# Single-residue changes in an antibody Fv directed at a Pedobacter recombinase domain

Target sequence: MKEEGKGLLAVGYARIGRSGDMRDLDRQAEQIYNFCQKHGIKLNLVLSEQGERGMSWKILEDILKESNRRLDMVVVAEMGNLSRDVGWLLLKQAEFESRYGVELISVRGSQLSVDKNGEMRMG

Starting Fv: VH: QVQLQQSGAELVKPGASVKLSCKASGYTFTYSLSQWVKQRPGQGLEWIGEIFPGVGKTNYNQKFKGKATLTVDTSSSTAYMQLSSLTSEDSAVYYCANTLVDDDYWGQGTTLTVSS VL: DVVMTQTPLSLPVSLGDQASISCRSSQSLVNGFGSNVLHWYLQKPGQSPKLLIYKASNRASGVPDRFSGSGSGTDFTLKISRVEAEDLGVYFCSQIYAISDTFGGGTKLEIK

Backbone model:
Amino acid sequence: MKEEGKGLLAVGYARIGRSGDMRDLDRQAEQIYNFCQKHGIKLNLVLSEQGERGMSWKILEDILKESNRRLDMVVVAEMGNLSRDVGWLLLKQAEFESRYGVELISVRGSQLSVDKNGEMRMG
Amino acid sequence: QVQLQQSGAELVKPGASVKLSCKASGYTFTYSLSQWVKQRPGQGLEWIGEIFPGVGKTNYNQKFKGKATLTVDTSSSTAYMQLSSLTSEDSAVYYCANTLVDDDYWGQGTTLTVSS
Amino acid sequence: DVVMTQTPLSLPVSLGDQASISCRSSQSLVNGFGSNVLHWYLQKPGQSPKLLIYKASNRASGVPDRFSGSGSGTDFTLKISRVEAEDLGVYFCSQIYAISDTFGGGTKLEIK
């Protein structure tokens, strides 16, 4: 169980709408933390925003640019916390993987496993 | 800029407790992992544990369970470590650290001396 | 717990020499993405530790290219191609692969 994500480093991102309840940010952060803990992933921080993607999203992009593959994953509670635009989400997942070697995943939609060679697989 | 400012040196008697503090600035404390490390001369570095503020969850090195208790005050961006039932083995420099993905940030260290 | 064993404990050098420090782990540090989760720190006198190398071979920001890390699985090496006075201090390897982070016992790099 905990071996799937052992030795992986993650950052989370939580976001609510402009009029959203701040307790929803705490709930997203807890969901991200519990997911990482369950799978043995080290969660370093959760960046949070209320409203449009702004300063915290910019900080995330700066972390990705400067991490030089130190970071393994970006985790959100669900993809809707990032965007309702499915095309944008697919592009960002591809960009994160190809440019930074980082998996962009959601707690709600992710299945983690280890193949016969000990390599992590995302389902 | 990230800064971790630790509380000053402590001289305490065996059997007492002490609470060390680590005030963070220059980043968002509420959802950032805070870690604590012990350093005795000649024994290297030992990881004590970590706390994730906002969520309030902790992980401890088994060696320090019952010895160390980690807490946070998110309104003041301050992490705390309480050490109980002090003995001479607890005399050390204690660091708080925040390991951001682009760099590691360490406090300046707090020297604890446990002496009769 | 993962045990980290460093050698040597003390490494006397002349300035300009090459230095080599070894770190061995009690179990493989390869994670599910194939990275070796072994880091190197330098602690200069009177200072807190600073990150030099992460994931066995990647230099942290601002670290000179005379520092290089290598190795995989359980055996890792830090090399300094030409030791300078600013490189003196204690070097630690570290792993975050297990739930508890652990550190090697340290290697003091000092002048002969």

The target was a resolvase/invertase-type recombinase catalytic domain-containing protein from Pedobacter, of which this sequence may be one domain. Heavy- and light-chain residues carry the prefixes H: and L:, and target residues carry none. Numbering is sequential along each chain. All structures and outcomes were computed, and none was tested by experiment.

In the starting model, CDR-H1 and CDR-H2 lay against the target helix spanning D26 to Q37 and the segment from K42 to S48. CDR-H3 reached N44, I63 and R70. The light chain covered K6 to L8, the stretch from S67 to M73, and a neighbouring surface formed by E103, M120 and M122. Each step changed the current lead, initially the starting Fv, and was judged against it.

## Step 1: L:F33K

L:F33K, in CDR-L1, left predicted binding about the same and was not kept. The phenylalanine had rested against L8, D72, M73, E103, M120 and M122. Lysine still lay against L8 and D72 and added hydrogen bonds to the backbone of D72 and G101. These polar contacts may have offset the lost aromatic packing.

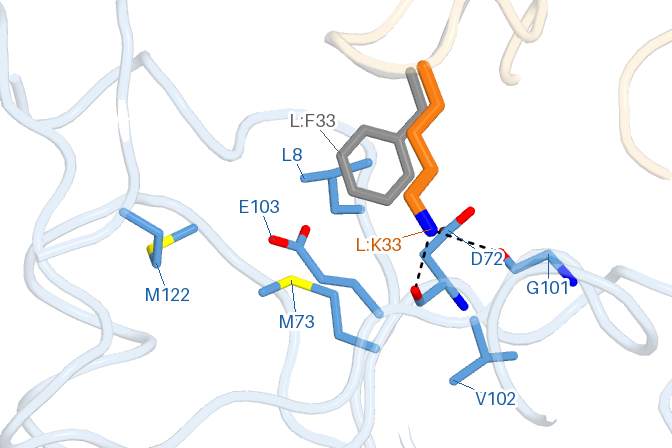
L:F33K near L8, D72, M73 and G101, with the old side chain in gray, the new one in orange and target residues in blue. Dashes in these pictures mark polar contacts in a single prediction; the text goes by what most predictions agree on, which may be fewer bonds.

## Step 2: H:T99D

H:T99D, in CDR-H3, gave a predicted gain and became the current lead. Aspartate preserved the threonine's backbone and side-chain hydrogen bonds to N44, fitted more closely against that residue and formed a salt bridge with R70. Nearby, H:L33 gained contact with K42, and H:V101 with N44. The likely benefit was a negative charge placed beside the arginine without disturbing the existing bonds.

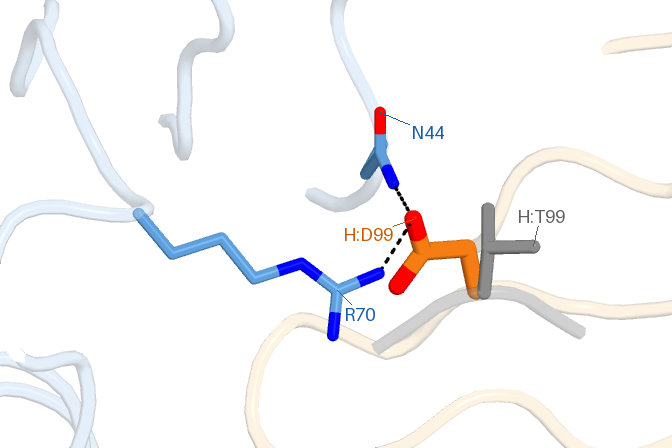
H:T99D with target residues N44 and R70.

## Step 3: H:D102T

With H:D102T, also in CDR-H3, predicted binding was stronger, and the change joined H:T99D in the current lead. The aspartate had only grazed R70, and in the starting model it had sat near the like-charged E66. Threonine settled against I63 and E66. A neutral side chain probably suited this partly hydrophobic, partly acidic spot, enough to outweigh the loss of the H:D99 side-chain hydrogen bond to N44 and of H:V101 contacts with L9 and L71.

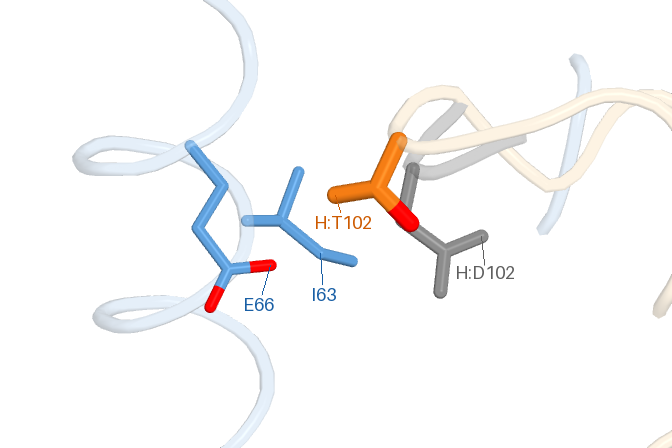
H:D102T beside target residues I63 and E66.

## Step 4: H:S32T

The CDR-H1 change H:S32T made no clear difference to the prediction, so serine stayed. Serine had made only marginal contact with N44 and L45, whereas threonine, with its extra methyl group, leaned on L45. That small addition was apparently too little to matter.

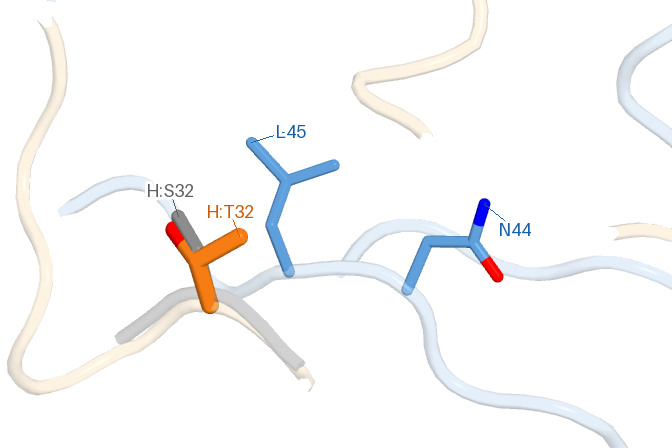
H:S32T next to target residues N44 and L45.

## Step 5: L:N31R

L:N31R, in CDR-L1, came out far behind in the prediction and was dropped. Asparagine had nestled against G7 and L8 and hydrogen-bonded to the G7 backbone. Arginine engaged K6 instead, and the adjacent backbone bond between L:G32 and M120 disappeared, as did heavy-chain contacts with N34 and N44. The long side chain probably could not fit where the compact amide had held the loop against the target.

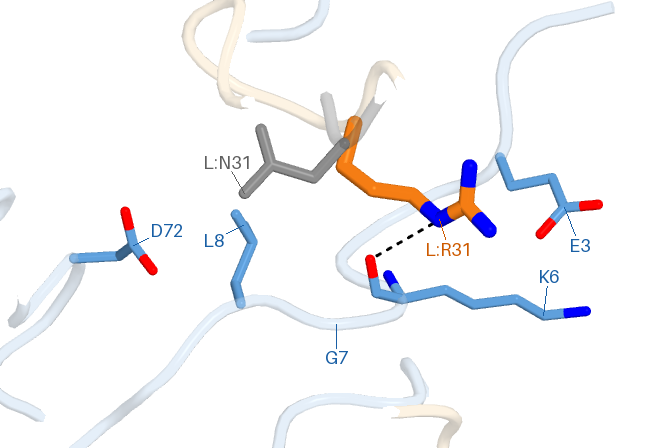
L:N31R with target residues K6, G7 and L8.

## Step 6: L:I99L

Predicted binding was essentially unchanged by L:I99L in CDR-L3, and the current lead stood. A backbone hydrogen bond to K42 gave way to leucine contacts with Q37 and G40, in what seemed an even trade between similar hydrophobic residues.

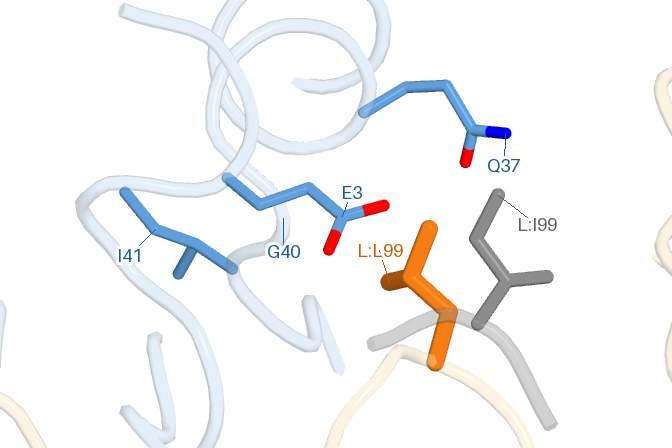
L:I99L near target residues Q37, G40 and I41.

## Step 7: H:D99E

H:D99E, in CDR-H3, produced a predicted loss, and aspartate was retained. Glutamate kept both the backbone hydrogen bond to N44 and the salt bridge with R70, so its own contacts did not explain the result. Elsewhere, H:D104 gained a salt bridge with R70 and H:K57 lost its hydrogen bond to N34. Accommodating the longer side chain may have shifted the interface unfavorably.

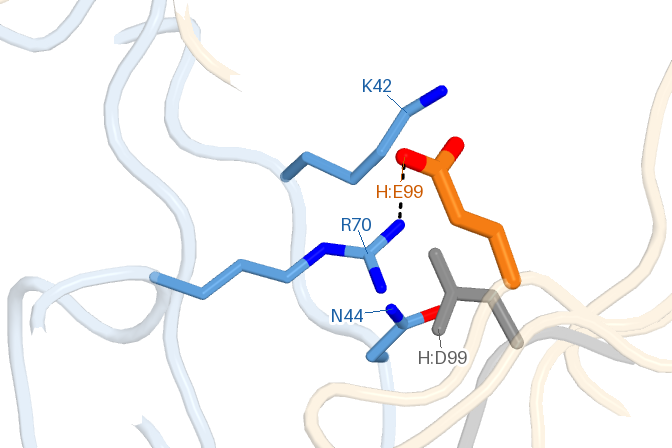
H:D99E with target residues K42, N44 and R70.

## Step 8: L:K55Y

Predicted binding was much weaker after L:K55Y in CDR-L2, which was discarded. Lysine had formed a salt bridge with D72 and hydrogen bonds to the backbone of R69 and R70. Tyrosine maintained the R70 contacts but lost the bond to R69 and offered D72 only a neutral hydrogen bond. This suggested that the positive charge mattered at this cluster of carboxylate and backbone oxygens.

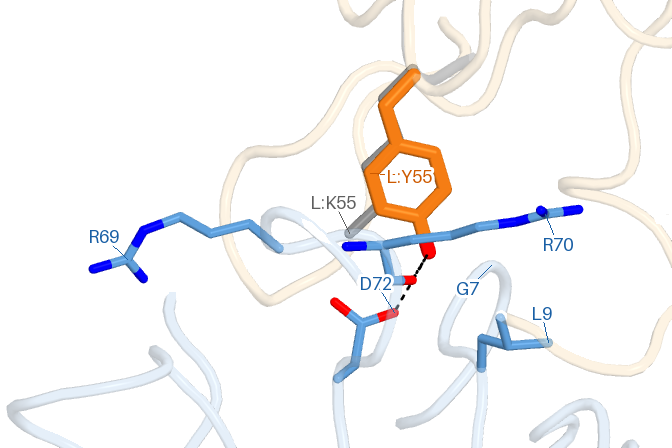
L:K55Y beside target residues R69, R70 and D72.

## Step 9: H:D99Y

H:D99Y, in CDR-H3, was expected to hurt binding and was not adopted. The backbone hydrogen bond to N44 survived, but tyrosine could not form the salt bridge with R70. New R70 contacts from H:L100 and H:D104 evidently did not compensate. Taken with threonine and glutamate, the result implied that this position favored both a negative charge and a short reach.

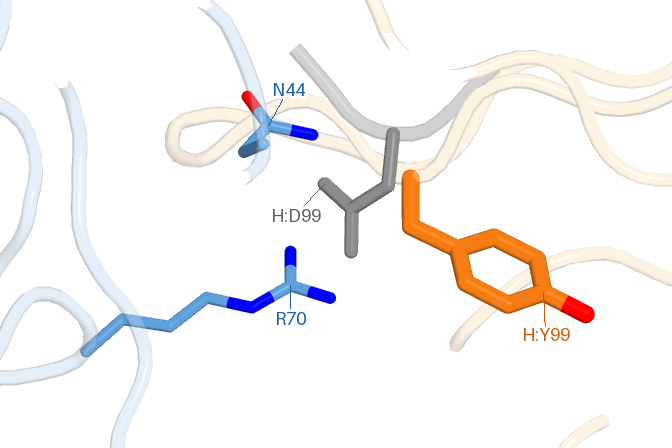
H:D99Y near target residues N44 and R70.

## Step 10: H:L100G

The CDR-H3 change H:L100G came out behind in the prediction, so leucine remained. Leucine had merely brushed L45, and glycine gained a backbone hydrogen bond to R70, so direct contacts gave little reason for a loss. However, H:T102 lost contact with I63. Glycine's flexibility may have loosened a loop conformation that positioned the neighbouring residues.

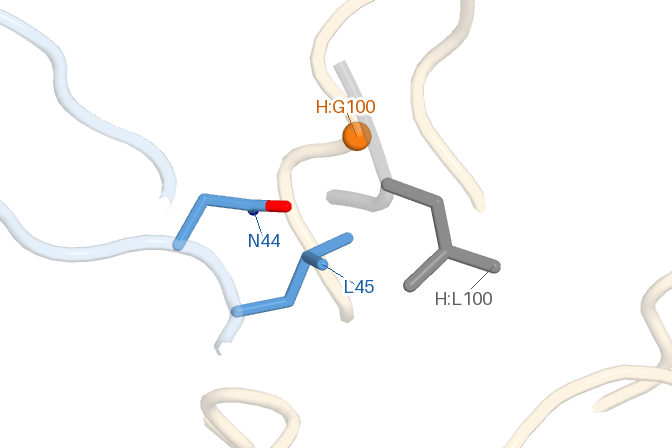
H:L100G with target residues N44 and L45.

## Step 11: H:E50W

A large predicted loss followed H:E50W in CDR-H2, and the change was set aside. Glutamate had formed a salt bridge with K42, whereas tryptophan made only glancing contact with Y33 and Q37. The hydrogen bonds from H:K57 to N34 and from H:N59 to Q37 also vanished. The cost probably combined the missing charge pair with a bulky ring that unsettled adjacent polar contacts.

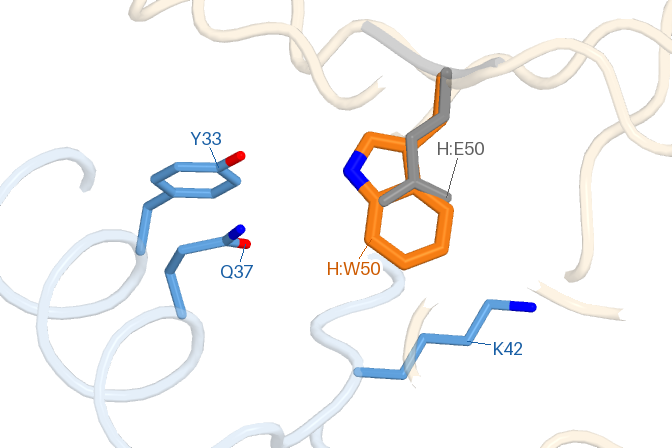
H:E50W among target residues Y33, Q37 and K42.

## Step 12: H:L33Y

H:L33Y, in CDR-H1, made predicted binding far weaker and was not carried forward. Leucine had fitted against K42 and N44. Tyrosine kept the backbone hydrogen bond with N44, but its ring lay against the target's Y33, K42 and L43. Although some neighbours gained contacts, H:F52 lost L45 and H:K57 lost N34, which suggested crowding in a space already well filled.

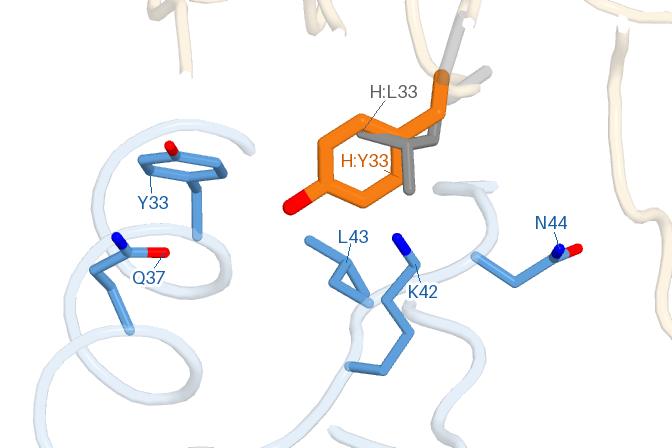
H:L33Y with target residues Y33, K42, L43 and N44.

## Step 13: L:G32A

L:G32A, in CDR-L1, came out level in the prediction, and glycine stayed. Alanine lost the backbone hydrogen bond with M120 and only skimmed the surface around E4, K6, V114 and G118 to M120. That bond therefore seemed dispensable, and its loss alone was unlikely to explain the outcome of L:N31R.

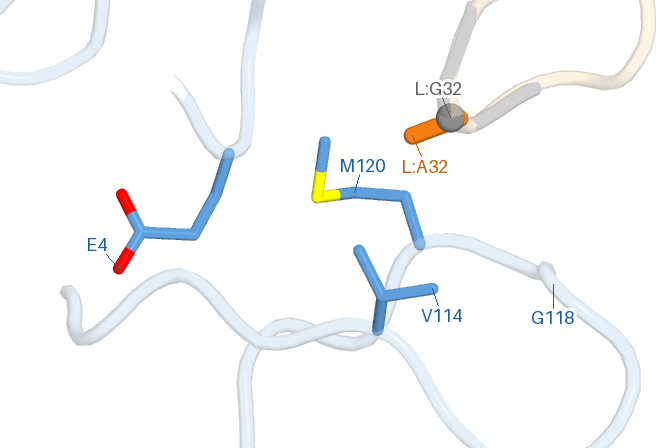
L:G32A near target residues E4, V114, G118 and M120.

## Step 14: H:T102I

H:T102I, in CDR-H3, was expected neither to help nor to hurt, and threonine was kept. Isoleucine held the contact with I63 but gave up that with E66. The threonine hydroxyl thus appeared unnecessary, consistent with the earlier gain having come from removing a charge and reaching I63.

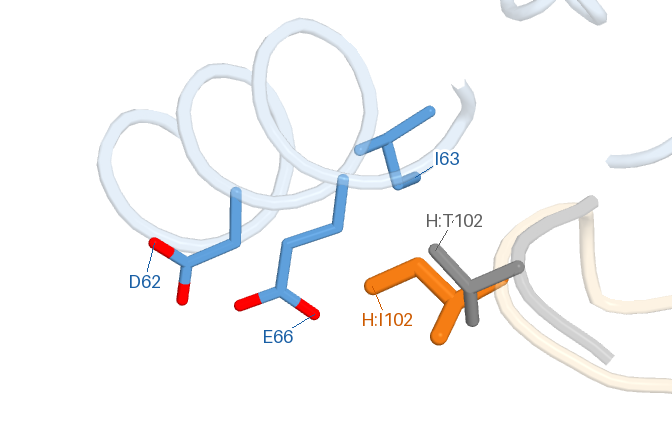
H:T102I beside target residues D62, I63 and E66.

## Step 15: H:F52M

The prediction hardly moved with H:F52M in CDR-H2, which was not retained. Phenylalanine had covered Y33, L43, L45 and V46 on the target, while methionine reached only Y33 and L43. A flexible hydrophobic side chain seemed an adequate substitute, perhaps aided by added contacts of H:Y31 with D26 and of H:D99 with N44.

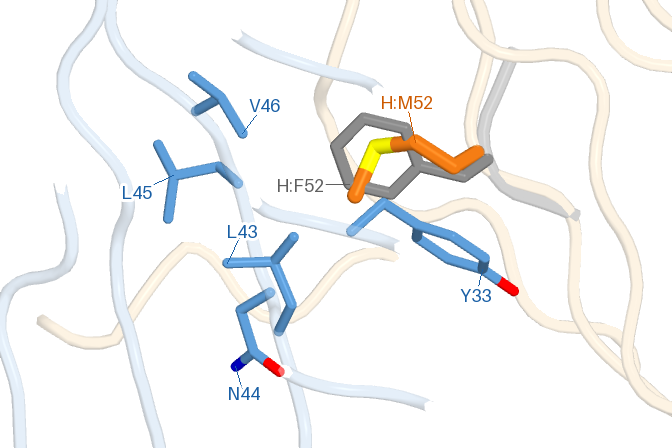
H:F52M with target residues Y33, L43, L45 and V46.

## Step 16: L:Y97D

L:Y97D, in CDR-L3, brought no clear predicted gain or loss, leaving the current lead in place. Like tyrosine, aspartate lay against K6, but it formed no salt bridge there. It added a backbone hydrogen bond to K42, and L:A98 met G40 and I41, without evident benefit.

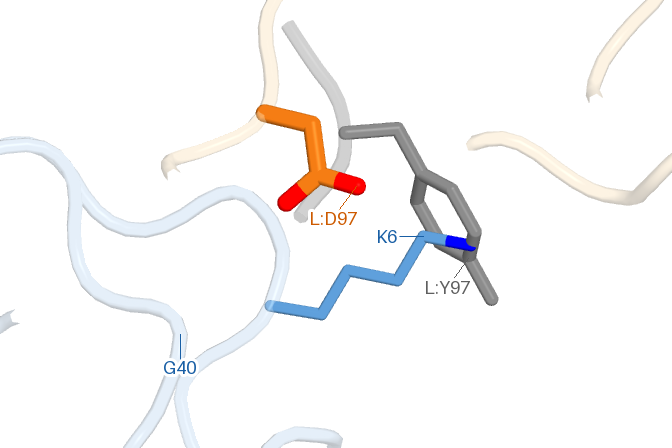
L:Y97D near target residues K6 and G40.

## The design carrying H:T99D/H:D102T

The best design overall carried H:T99D/H:D102T. It came out ahead of the starting Fv in the prediction, and its interface was modelled with confidence.

Final Fv: VH: QVQLQQSGAELVKPGASVKLSCKASGYTFTYSLSQWVKQRPGQGLEWIGEIFPGVGKTNYNQKFKGKATLTVDTSSSTAYMQLSSLTSEDSAVYYCANDLVTDDYWGQGTTLTVSS VL: DVVMTQTPLSLPVSLGDQASISCRSSQSLVNGFGSNVLHWYLQKPGQSPKLLIYKASNRASGVPDRFSGSGSGTDFTLKISRVEAEDLGVYFCSQIYAISDTFGGGTKLEIK

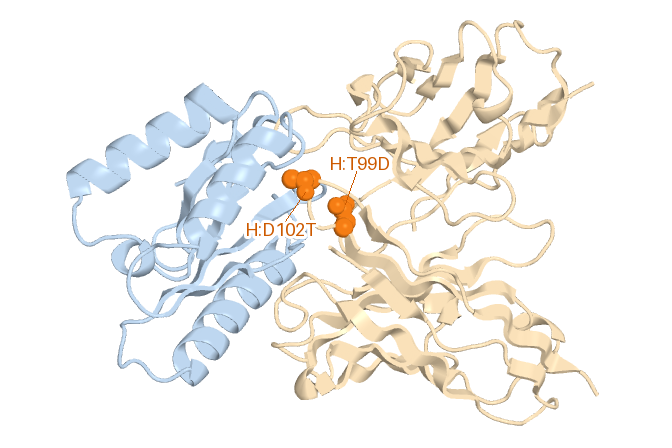
The whole final complex, with the target in pale blue, the binder in pale orange and the side chains changed by H:T99D/H:D102T as orange spheres.

## What the predictions favored at this site

The modelled interface rested on backbone hydrogen bonds from H:Y31 to V46 and from H:L33 and H:D99 to N44, flanked by complementary charges. The predictions favored a short acidic side chain at H:99 for R70, glutamate at H:50 for K42 and lysine at L:55 for D72. At H:102, beside I63 and E66, they favored a neutral residue such as threonine or isoleucine. They also preferred compact asparagine at L:31 and leucine at both H:33 and H:100. H:Y31, H:V101 and L:Y54 made extensive contacts but were never varied, so their preferences remained unknown.

H:32, H:52, L:32, L:33, L:97 and L:99 each tolerated the one alternative tried, even where packing was lost. The changes to avoid, according to the predictions, were aromatic replacements for the salt-bridging residues, larger side chains at H:33, H:99 or L:31, glycine at H:100, and a negative charge at H:102.